Mutating a minibinder against an Archangium carrier domain-containing protein

The target is a carrier domain-containing protein from Archangium.

Target sequence: MDRNQFEDRLLTFIRKLCVENGITADIGRDTALFENRLINSMRIIDLMGFIESELSIEVPEDKLTMNFFRTPRVISDTFCPLGGDAKA

Starting minibinder: SKEALRREFEERFAAFEKELLEAFEAKDLARAKEILRNFEPDEEFLEELEEAVEEILEESENEEERRKRVKWVLRVVKAHGREKLEEFLRQ

A model of the two together, with the target as the first chain:
Amino acid sequence: MDRNQFEDRLLTFIRKLCVENGITADIGRDTALFENRLINSMRIIDLMGFIESELSIEVPEDKLTMNFFRTPRVISDTFCPLGGDAKA
Amino acid sequence: SKEALRREFEERFAAFEKELLEAFEAKDLARAKEILRNFEPDEEFLEELEEAVEEILEESENEEERRKRVKWVLRVVKAHGREKLEEFLRQ
Repeated sequence: MDRNQFEDRLLTFIRKLCVENGITADIGRDTALFENRLINSMRIIDLMGFIESELSIEVPEDKLTMNFFRTPRVISDTFCPLGGDAKA
Repeated sequence: SKEALRREFEERFAAFEKELLEAFEAKDLARAKEILRNFEPDEEFLEELEEAVEEILEESENEEERRKRVKWVLRVVKAHGREKLEEFLRQ
């Protein structure tokens, strides 16, 4: 799965999480998710499940802090390389 | 020493992990919340944890999904606690 495809699916997933919490916002690749209160810190659990499923990886413990989930771009930059994306 | 404090955190977390898993296997929400409150001093994070635990116990489709979600909670709590400990140690 290439990075752009992962990011598109990630954005769709994050928008779904926001809607489930009653939030409708224009979310882009550089949108600060926690600083703008679009998701809370426990939504990292939902993001972990998504990431592990989409990339077929286990998220490392040293990557489970909020700074690695700040924006959709940071998420893809951090985790896509771990999944062995289509660009070798 | 800083290493002693890190080891103490890991020991406290291991005990917390055991108790929380037992509460989840018993499906005892009140006990799970008490265990969280005794371990996690950050009130905002604790409130989010309590909500997540309640959701997992009430809304998981089966035992496999519930156990998977509990493990995810534990991984996040551990990472959060380590981050707070390292922040304290930099003072």

All the structures and outcomes described here are computed predictions, and none has been checked at the bench.

The first candidate carries W72N, in helix 4 of the binder, and is superior to the starting design by the score. The tryptophan lies across target I45, M48 and G49 and hydrogen-bonds to target E52. Asparagine keeps only the M48 contact, while the binder's neighboring V73 now reaches target M42. Since the smaller residue does better while touching less, the bulky indole may have been keeping the helix from settling. This becomes the working design.

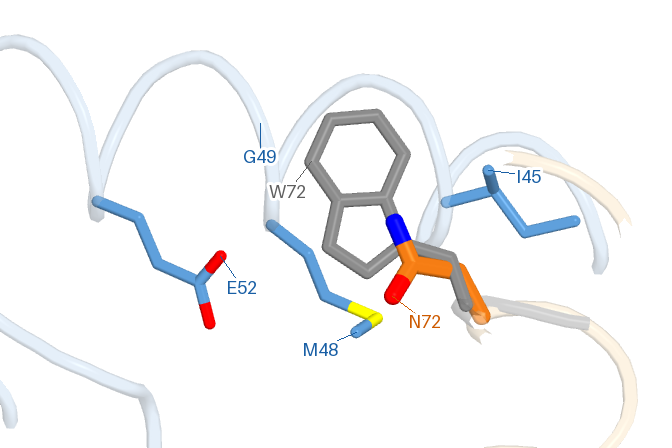
W72N beside target I45, M48, G49 and E52, with the old side chain in gray, the new one in orange and target residues in blue. Only one of the repeated predictions is pictured each time, with dashes for its possible hydrogen bonds; the discussion ignores those that don't recur across predictions.

E48Q, in binder helix 3, leaves the score essentially unchanged. The glutamate rests against target N40 and M42 and hydrogen-bonds to both the side chain and backbone of target S41. Glutamine retains a hydrogen bond to S41 and the contact with M42, though binder V73 loses touch with that methionine. The negative charge therefore seems dispensable when length and polarity are preserved. The working design keeps E48.

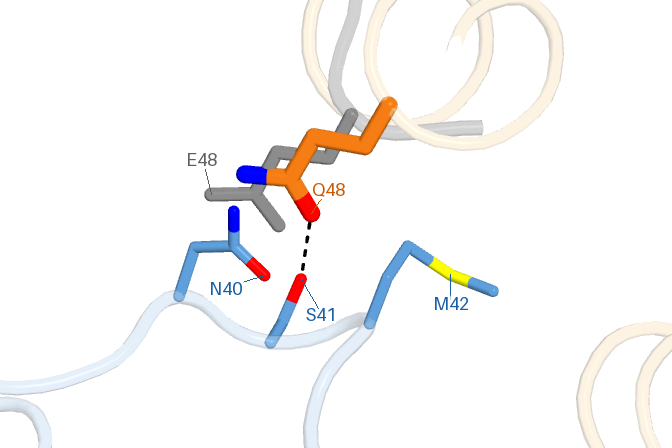
E48Q with target N40, S41 and M42.

Combining L49Y in helix 3 with R75W in helix 4 gives a candidate that is far inferior by the score. In the working design, binder L49 touches target M42, while binder R75 lies along target M48 and L64, forms a salt bridge with target E52 and hydrogen-bonds to the backbone of target V59. The mutant cannot be placed reliably on the target, so there are no new contacts to read. Losing the arginine's polar interactions is a plausible cause, but the tyrosine could also be responsible.

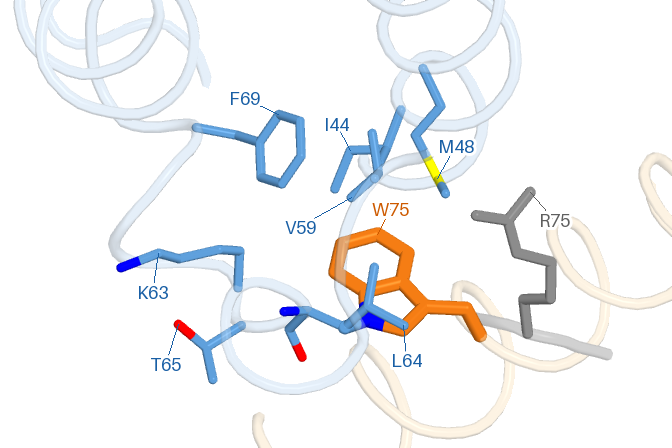
R75W among target residues including M48, V59 and L64.

With V73W, in helix 4, the design is inferior by the score. Tryptophan meets the same target residues as valine, M42 and I45, but the surroundings change. Binder F45 and L49 come away from target M42, binder E48 leaves target N40, and binder R69 ends up near the like-charged target R43. The large ring apparently makes room for itself at the expense of helix 3.

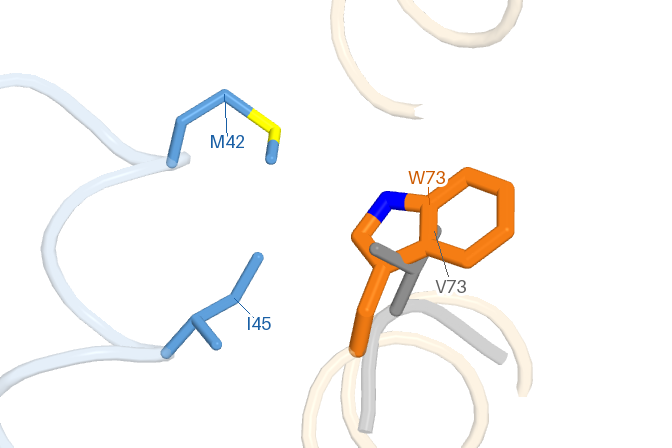
V73W next to target M42 and I45.

The next candidate pairs E48V with L49M, both in helix 3, and it too is inferior to the working design. Valine sits against target S41 and M42, but its side chain cannot make the glutamate's hydrogen bonds. Methionine gives up the leucine's contact with target M42 and only grazes target I45. Binder F45 and V73 also lose M42, which suggests a general loosening around that residue, without telling us which mutation causes it.

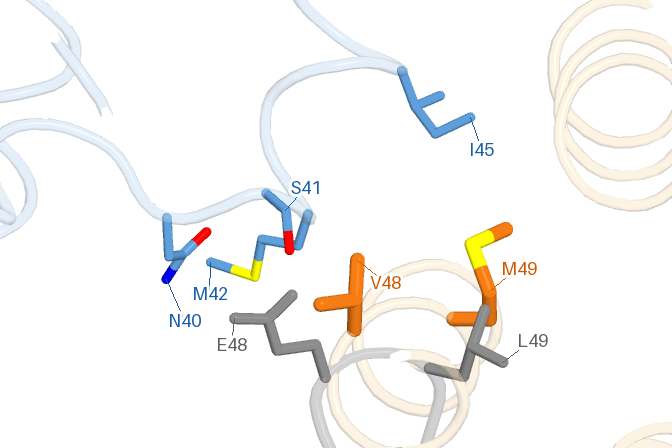
E48V and L49M with target N40, S41, M42 and I45.

R75Q, made alone, is inferior by the score. Glutamine still touches target L64, but the contact with target M48, the salt bridge to E52 and the hydrogen bond to the V59 backbone all disappear. A new salt bridge between binder K78 and target E61 evidently does not compensate. Arginine probably suits this site because its long aliphatic stem can cover hydrophobic surface while its charged tip reaches polar partners beyond.

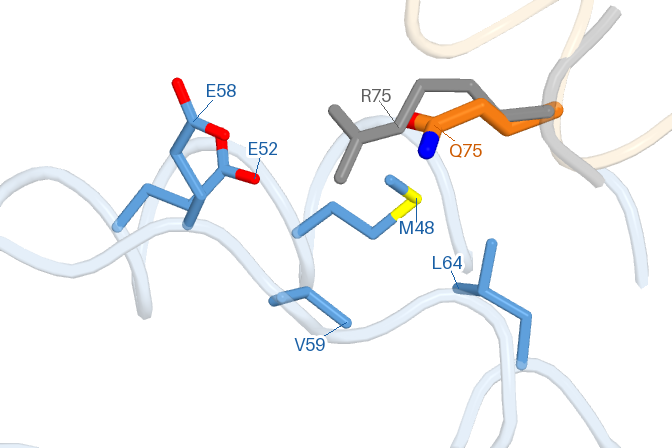
R75Q alongside target M48, E52, E58, V59 and L64.

Back in helix 3, E48I proves far inferior by the score. No dependable arrangement of the complex emerges, so contacts cannot explain the size of the drop. Isoleucine has no side-chain group to take over the hydrogen bonds to target S41, and its branching close to the backbone may fit poorly here.

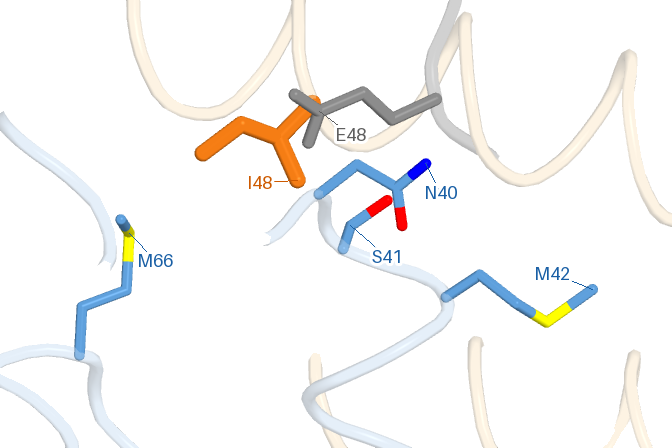
E48I near target N40, S41, M42 and M66.

The E48L candidate is also inferior to the working design, though less severely. Leucine preserves the contact with target M42 but loses those with N40 and S41, and binder F45 and V73 withdraw from target M42. Leucine is comfortable in helices, so the likelier problem is a purely hydrophobic side chain facing a polar edge of the target.

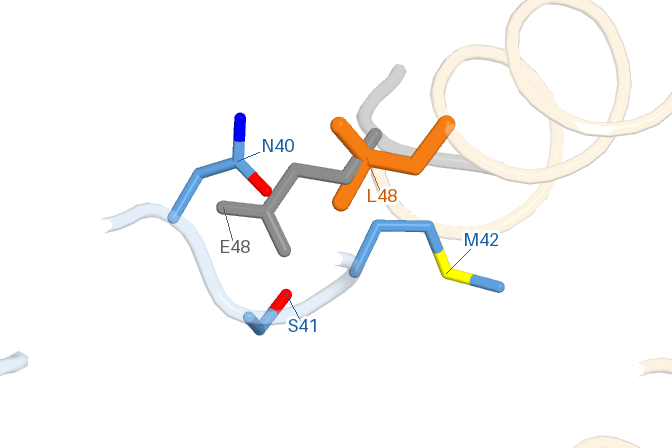
E48L shown with target N40, S41 and M42.

E48H together with R82I, in helix 4, comes out inferior by the score. Binder residue 48 still touches target S41, with a backbone hydrogen bond, but no longer meets N40 or M42. At binder position 82, a salt bridge to target E61 gives way to a glancing contact from isoleucine, and binder V73 loses target M42 as well. Either mutation could account for the decline.

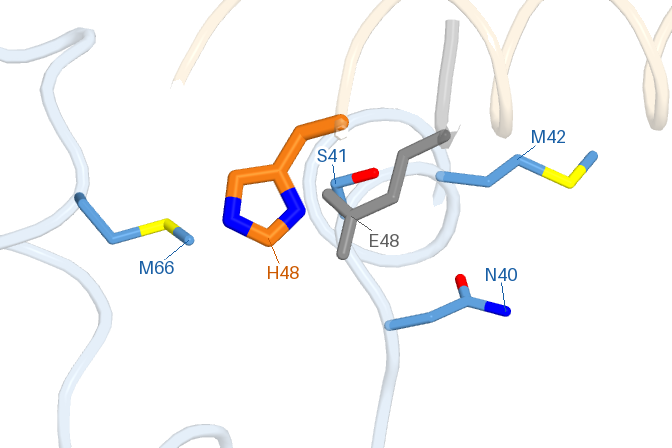
E48H amid target N40, S41, M42 and M66.

On its own, E48H is again inferior, so the histidine is unfavorable even with binder R82 intact. The ring leans on target S41 without hydrogen-bonding to it. Binder V76 picks up target M48, but binder F45, L49 and V73 all part from target M42. Polarity alone seems insufficient at this position, and the glutamate's reach and flexibility may matter too.

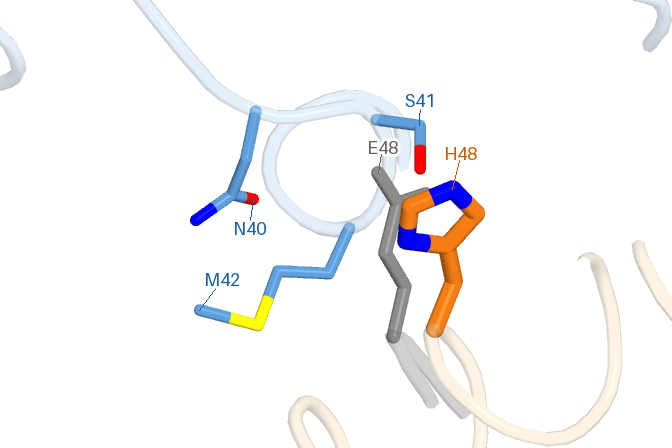
E48H beside target N40, S41 and M42.

By the score, E48Y is far inferior to the working design. The prediction finds no convincing placement for the binder, leaving nothing to compare with the glutamate's contacts at target N40, S41 and M42. Taken with histidine, the result suggests that a rigid ring is hard to accommodate here.

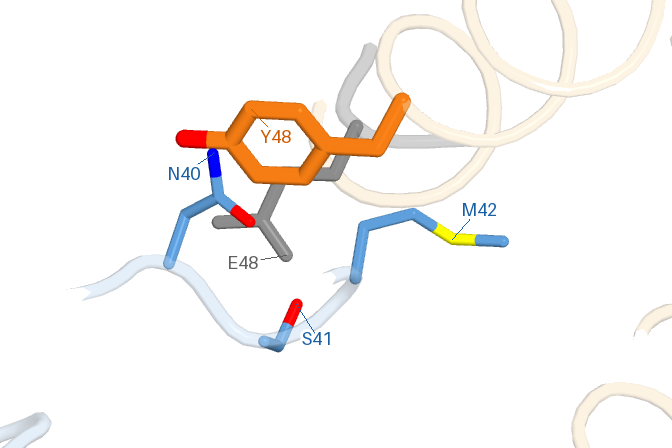
E48Y in the neighborhood of target N40, S41 and M42.

N72L, in helix 4, yields an inferior score. Leucine keeps the asparagine's contact with target M48 and adds target I45, so the contacts do not explain the loss. Both leucine and tryptophan do less well than asparagine, which hints that this position prefers a small polar residue despite its hydrophobic neighbors. The working design still carries only W72N.

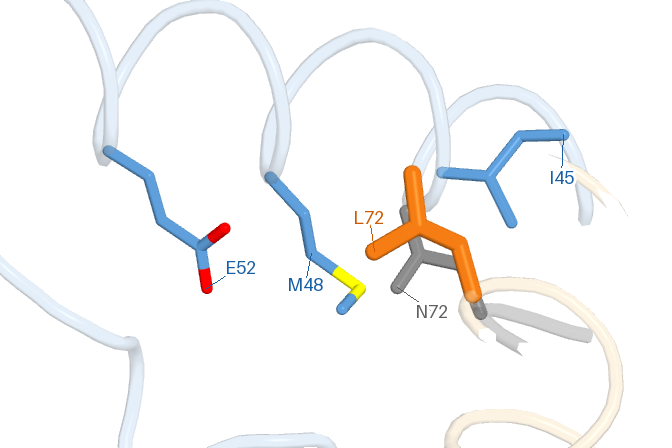
N72L with target I45, M48 and E52.

A candidate with V73Y and V76F, both in helix 4, is about level with the working design. Tyrosine holds on to target I45 but loses M42, while phenylalanine moves the contact at binder position 76 from target I45 to I44. Binder E55 gains target M42 as binder F45 and L49 lose it, and binder E48 leaves target N40. The gains and losses may simply cancel, and neither mutation is kept.

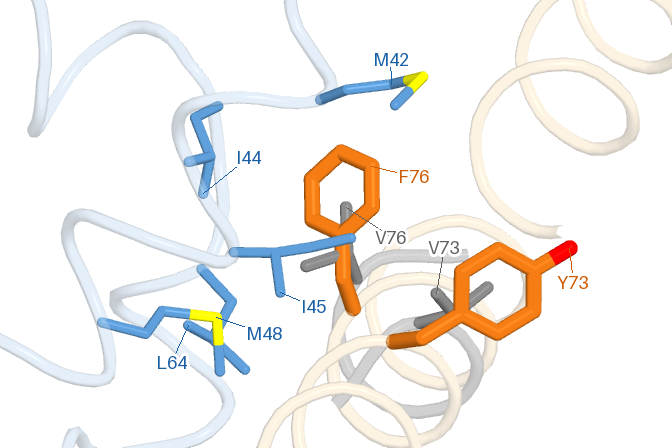
V73Y and V76F facing target M42, I44, I45, M48 and L64.

V76L and E83R, again both in helix 4, make a candidate that is far superior by the score. Where valine touches only target I45, leucine extends into the hydrophobic patch formed by target I44, I45, M48 and L64. The new arginine rests on target T65, as the glutamate did. Binder N72 gains a hydrogen bond to the backbone of target I45, and binder R69 gains a salt bridge with target D46, although it also approaches the positive target R43. Meanwhile binder F45 and L49 release target M42, and binder E48 releases target N40. Better filling of the patch by leucine is the most appealing explanation, but the mutations are not tested separately. Both enter the working design.

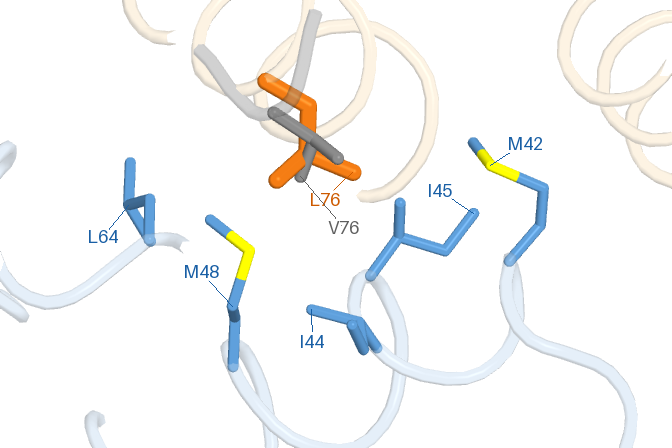
V76L among target M42, I44, I45, M48 and L64.

Adding L5H in helix 1 and V73L in helix 4 gives a design superior to this new baseline. Binder position 5 has no persistent contact with the target before or after, and leucine at 73 touches target I45 just as valine does. The differences appear nearby, where binder L76 now also reaches target M42 and binder E55 hydrogen-bonds to target N40. The longer side chain at 73 may adjust how the helices sit, though an indirect effect of the histidine cannot be excluded. Both mutations are carried forward.

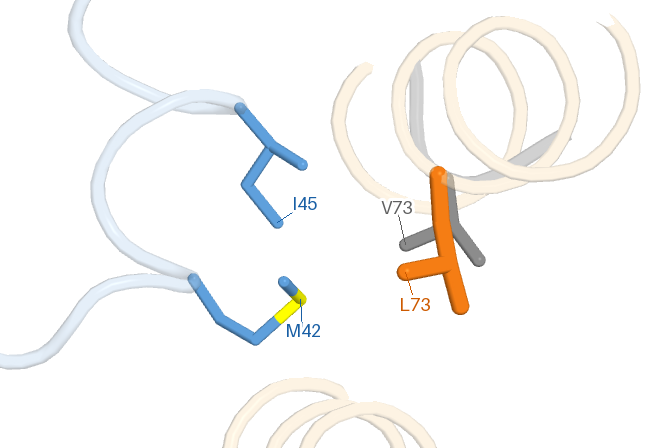
V73L against target M42 and I45.

F45Y, in binder helix 3, makes no appreciable difference to the score. Phenylalanine lies against target M42, whereas tyrosine only brushes it. That this contact can weaken without a clear cost suggests it is peripheral. The working design retains the phenylalanine.

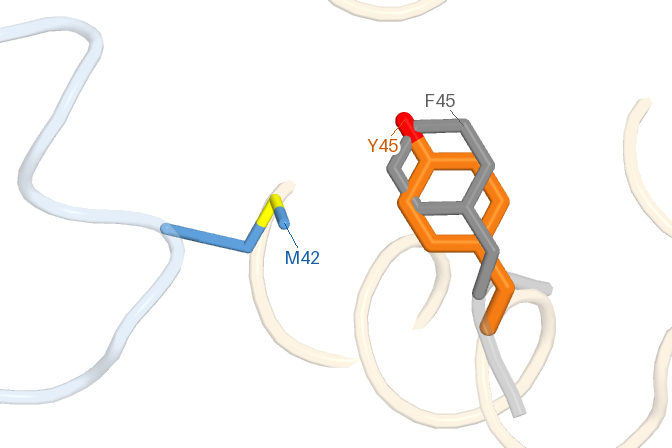
F45Y next to target M42.

The helix 4 pair R69N and L76F is far inferior by the score. Asparagine loses the salt bridge to target D46 and scarcely reaches target I45, although it removes the charge conflict with target R43. Phenylalanine still meets target M42, I44 and L64 but misses I45 and M48. Binder I56 also leaves target I45, binder N72 loses its hydrogen bond to that residue's backbone, and binder E55 trades target N40 for a salt bridge with target R43. The common thread appears to be poorer enclosure of target I45, to which either mutation could contribute.

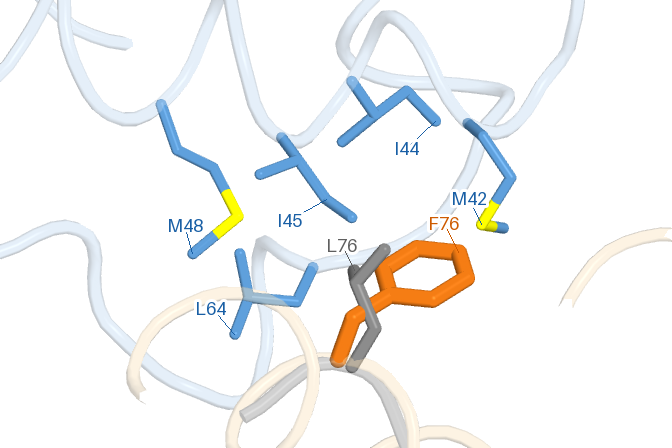
L76F with target M42, I44, I45, M48 and L64.

With E48R and E55V in helix 3, the score is comparable to that of the working design. Arginine keeps the contact with target M42 but not the hydrogen bond to S41. Valine loses the hydrogen bond to target N40 and finds no lasting partner, and binder L73 slips off target I45. In this background those hydrogen bonds seem expendable, and a long, flexible polar residue of either charge appears acceptable at binder position 48, unless the mutations mask each other. Neither is adopted.

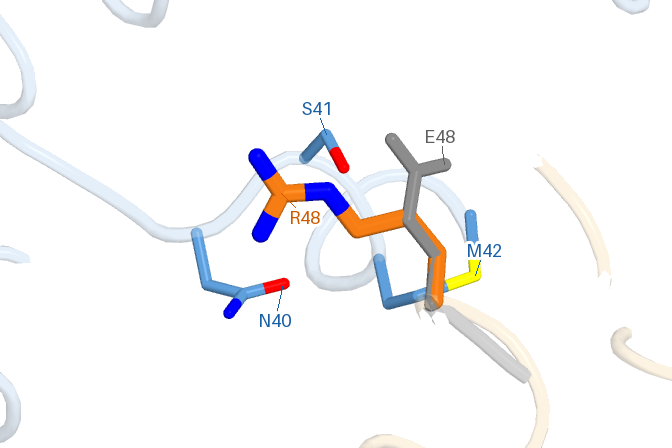
E48R alongside target N40, S41 and M42.

R69V combined with A79H, both in helix 4, is far inferior by the score. Valine cannot pair with target D46 and makes only marginal contact with target I45. The alanine fits against target E61 and L64, whereas histidine shifts to L64 and T65. Binder E48 loses its packing against target M42, binder E55 its bond to target N40, and binder I56 its contact with target I45. New salt bridges, from binder E55 to target R43 and binder K71 to target E58, do not rescue the candidate. Both candidates lacking R69 fall sharply, which points to a role for that arginine, but each has a second mutation that could be responsible.

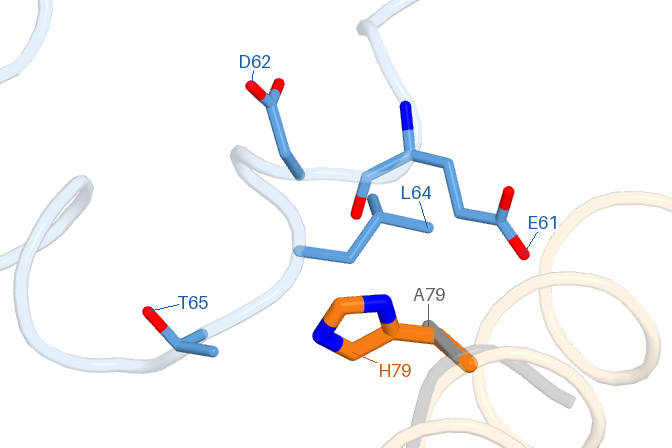
A79H near target E61, D62, L64 and T65.

The best design overall carries L5H, W72N, V73L, V76L and E83R. It is far superior to the starting design by the score, and its interface is predicted with confidence.

Final sequence: SKEAHRREFEERFAAFEKELLEAFEAKDLARAKEILRNFEPDEEFLEELEEAVEEILEESENEEERRKRVKNLLRLVKAHGRRKLEEFLRQ

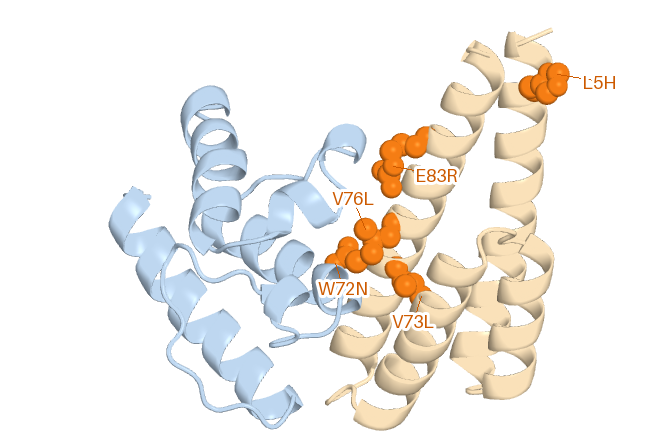
The whole final complex, with the target in pale blue, the binder in pale orange and side chains that differ from the start as orange spheres.

What the predictions favor is a binder whose helix 4 covers the target's hydrophobic patch of M42, I44, I45, M48 and L64 with moderately sized aliphatic side chains. Leucine at binder position 76 spans that patch, while binder L73 and I56 close around target I45 and binder A79 fits beside target L64. At binder position 72, the small polar asparagine is preferred to tryptophan or leucine, and in the final model it bonds to the backbone of target I45.

Around this center, the favored design uses arginines to reach polar partners. Binder R75 has the most direct support, pairing with target E52 and the backbone of target V59. Binder R69 pairs with target D46, binder R82 with target E61, and binder R83 with the backbone of target L64, though the evidence for these comes only from paired mutations. On helix 3, binder position 48 does best with a long, flexible polar side chain near target S41 and M42, while binder positions 45 and 55 appear more forgiving.

The predictions argue against branched hydrophobic residues or rings at binder position 48, tryptophan at 72 or 73, and replacing the arginines that face the target's acidic residues. Introducing aromatic side chains over the hydrophobic patch brings no predicted gain in any candidate, and extra salt bridges at the edge do not appear to make up for lost packing around target I45 and M48.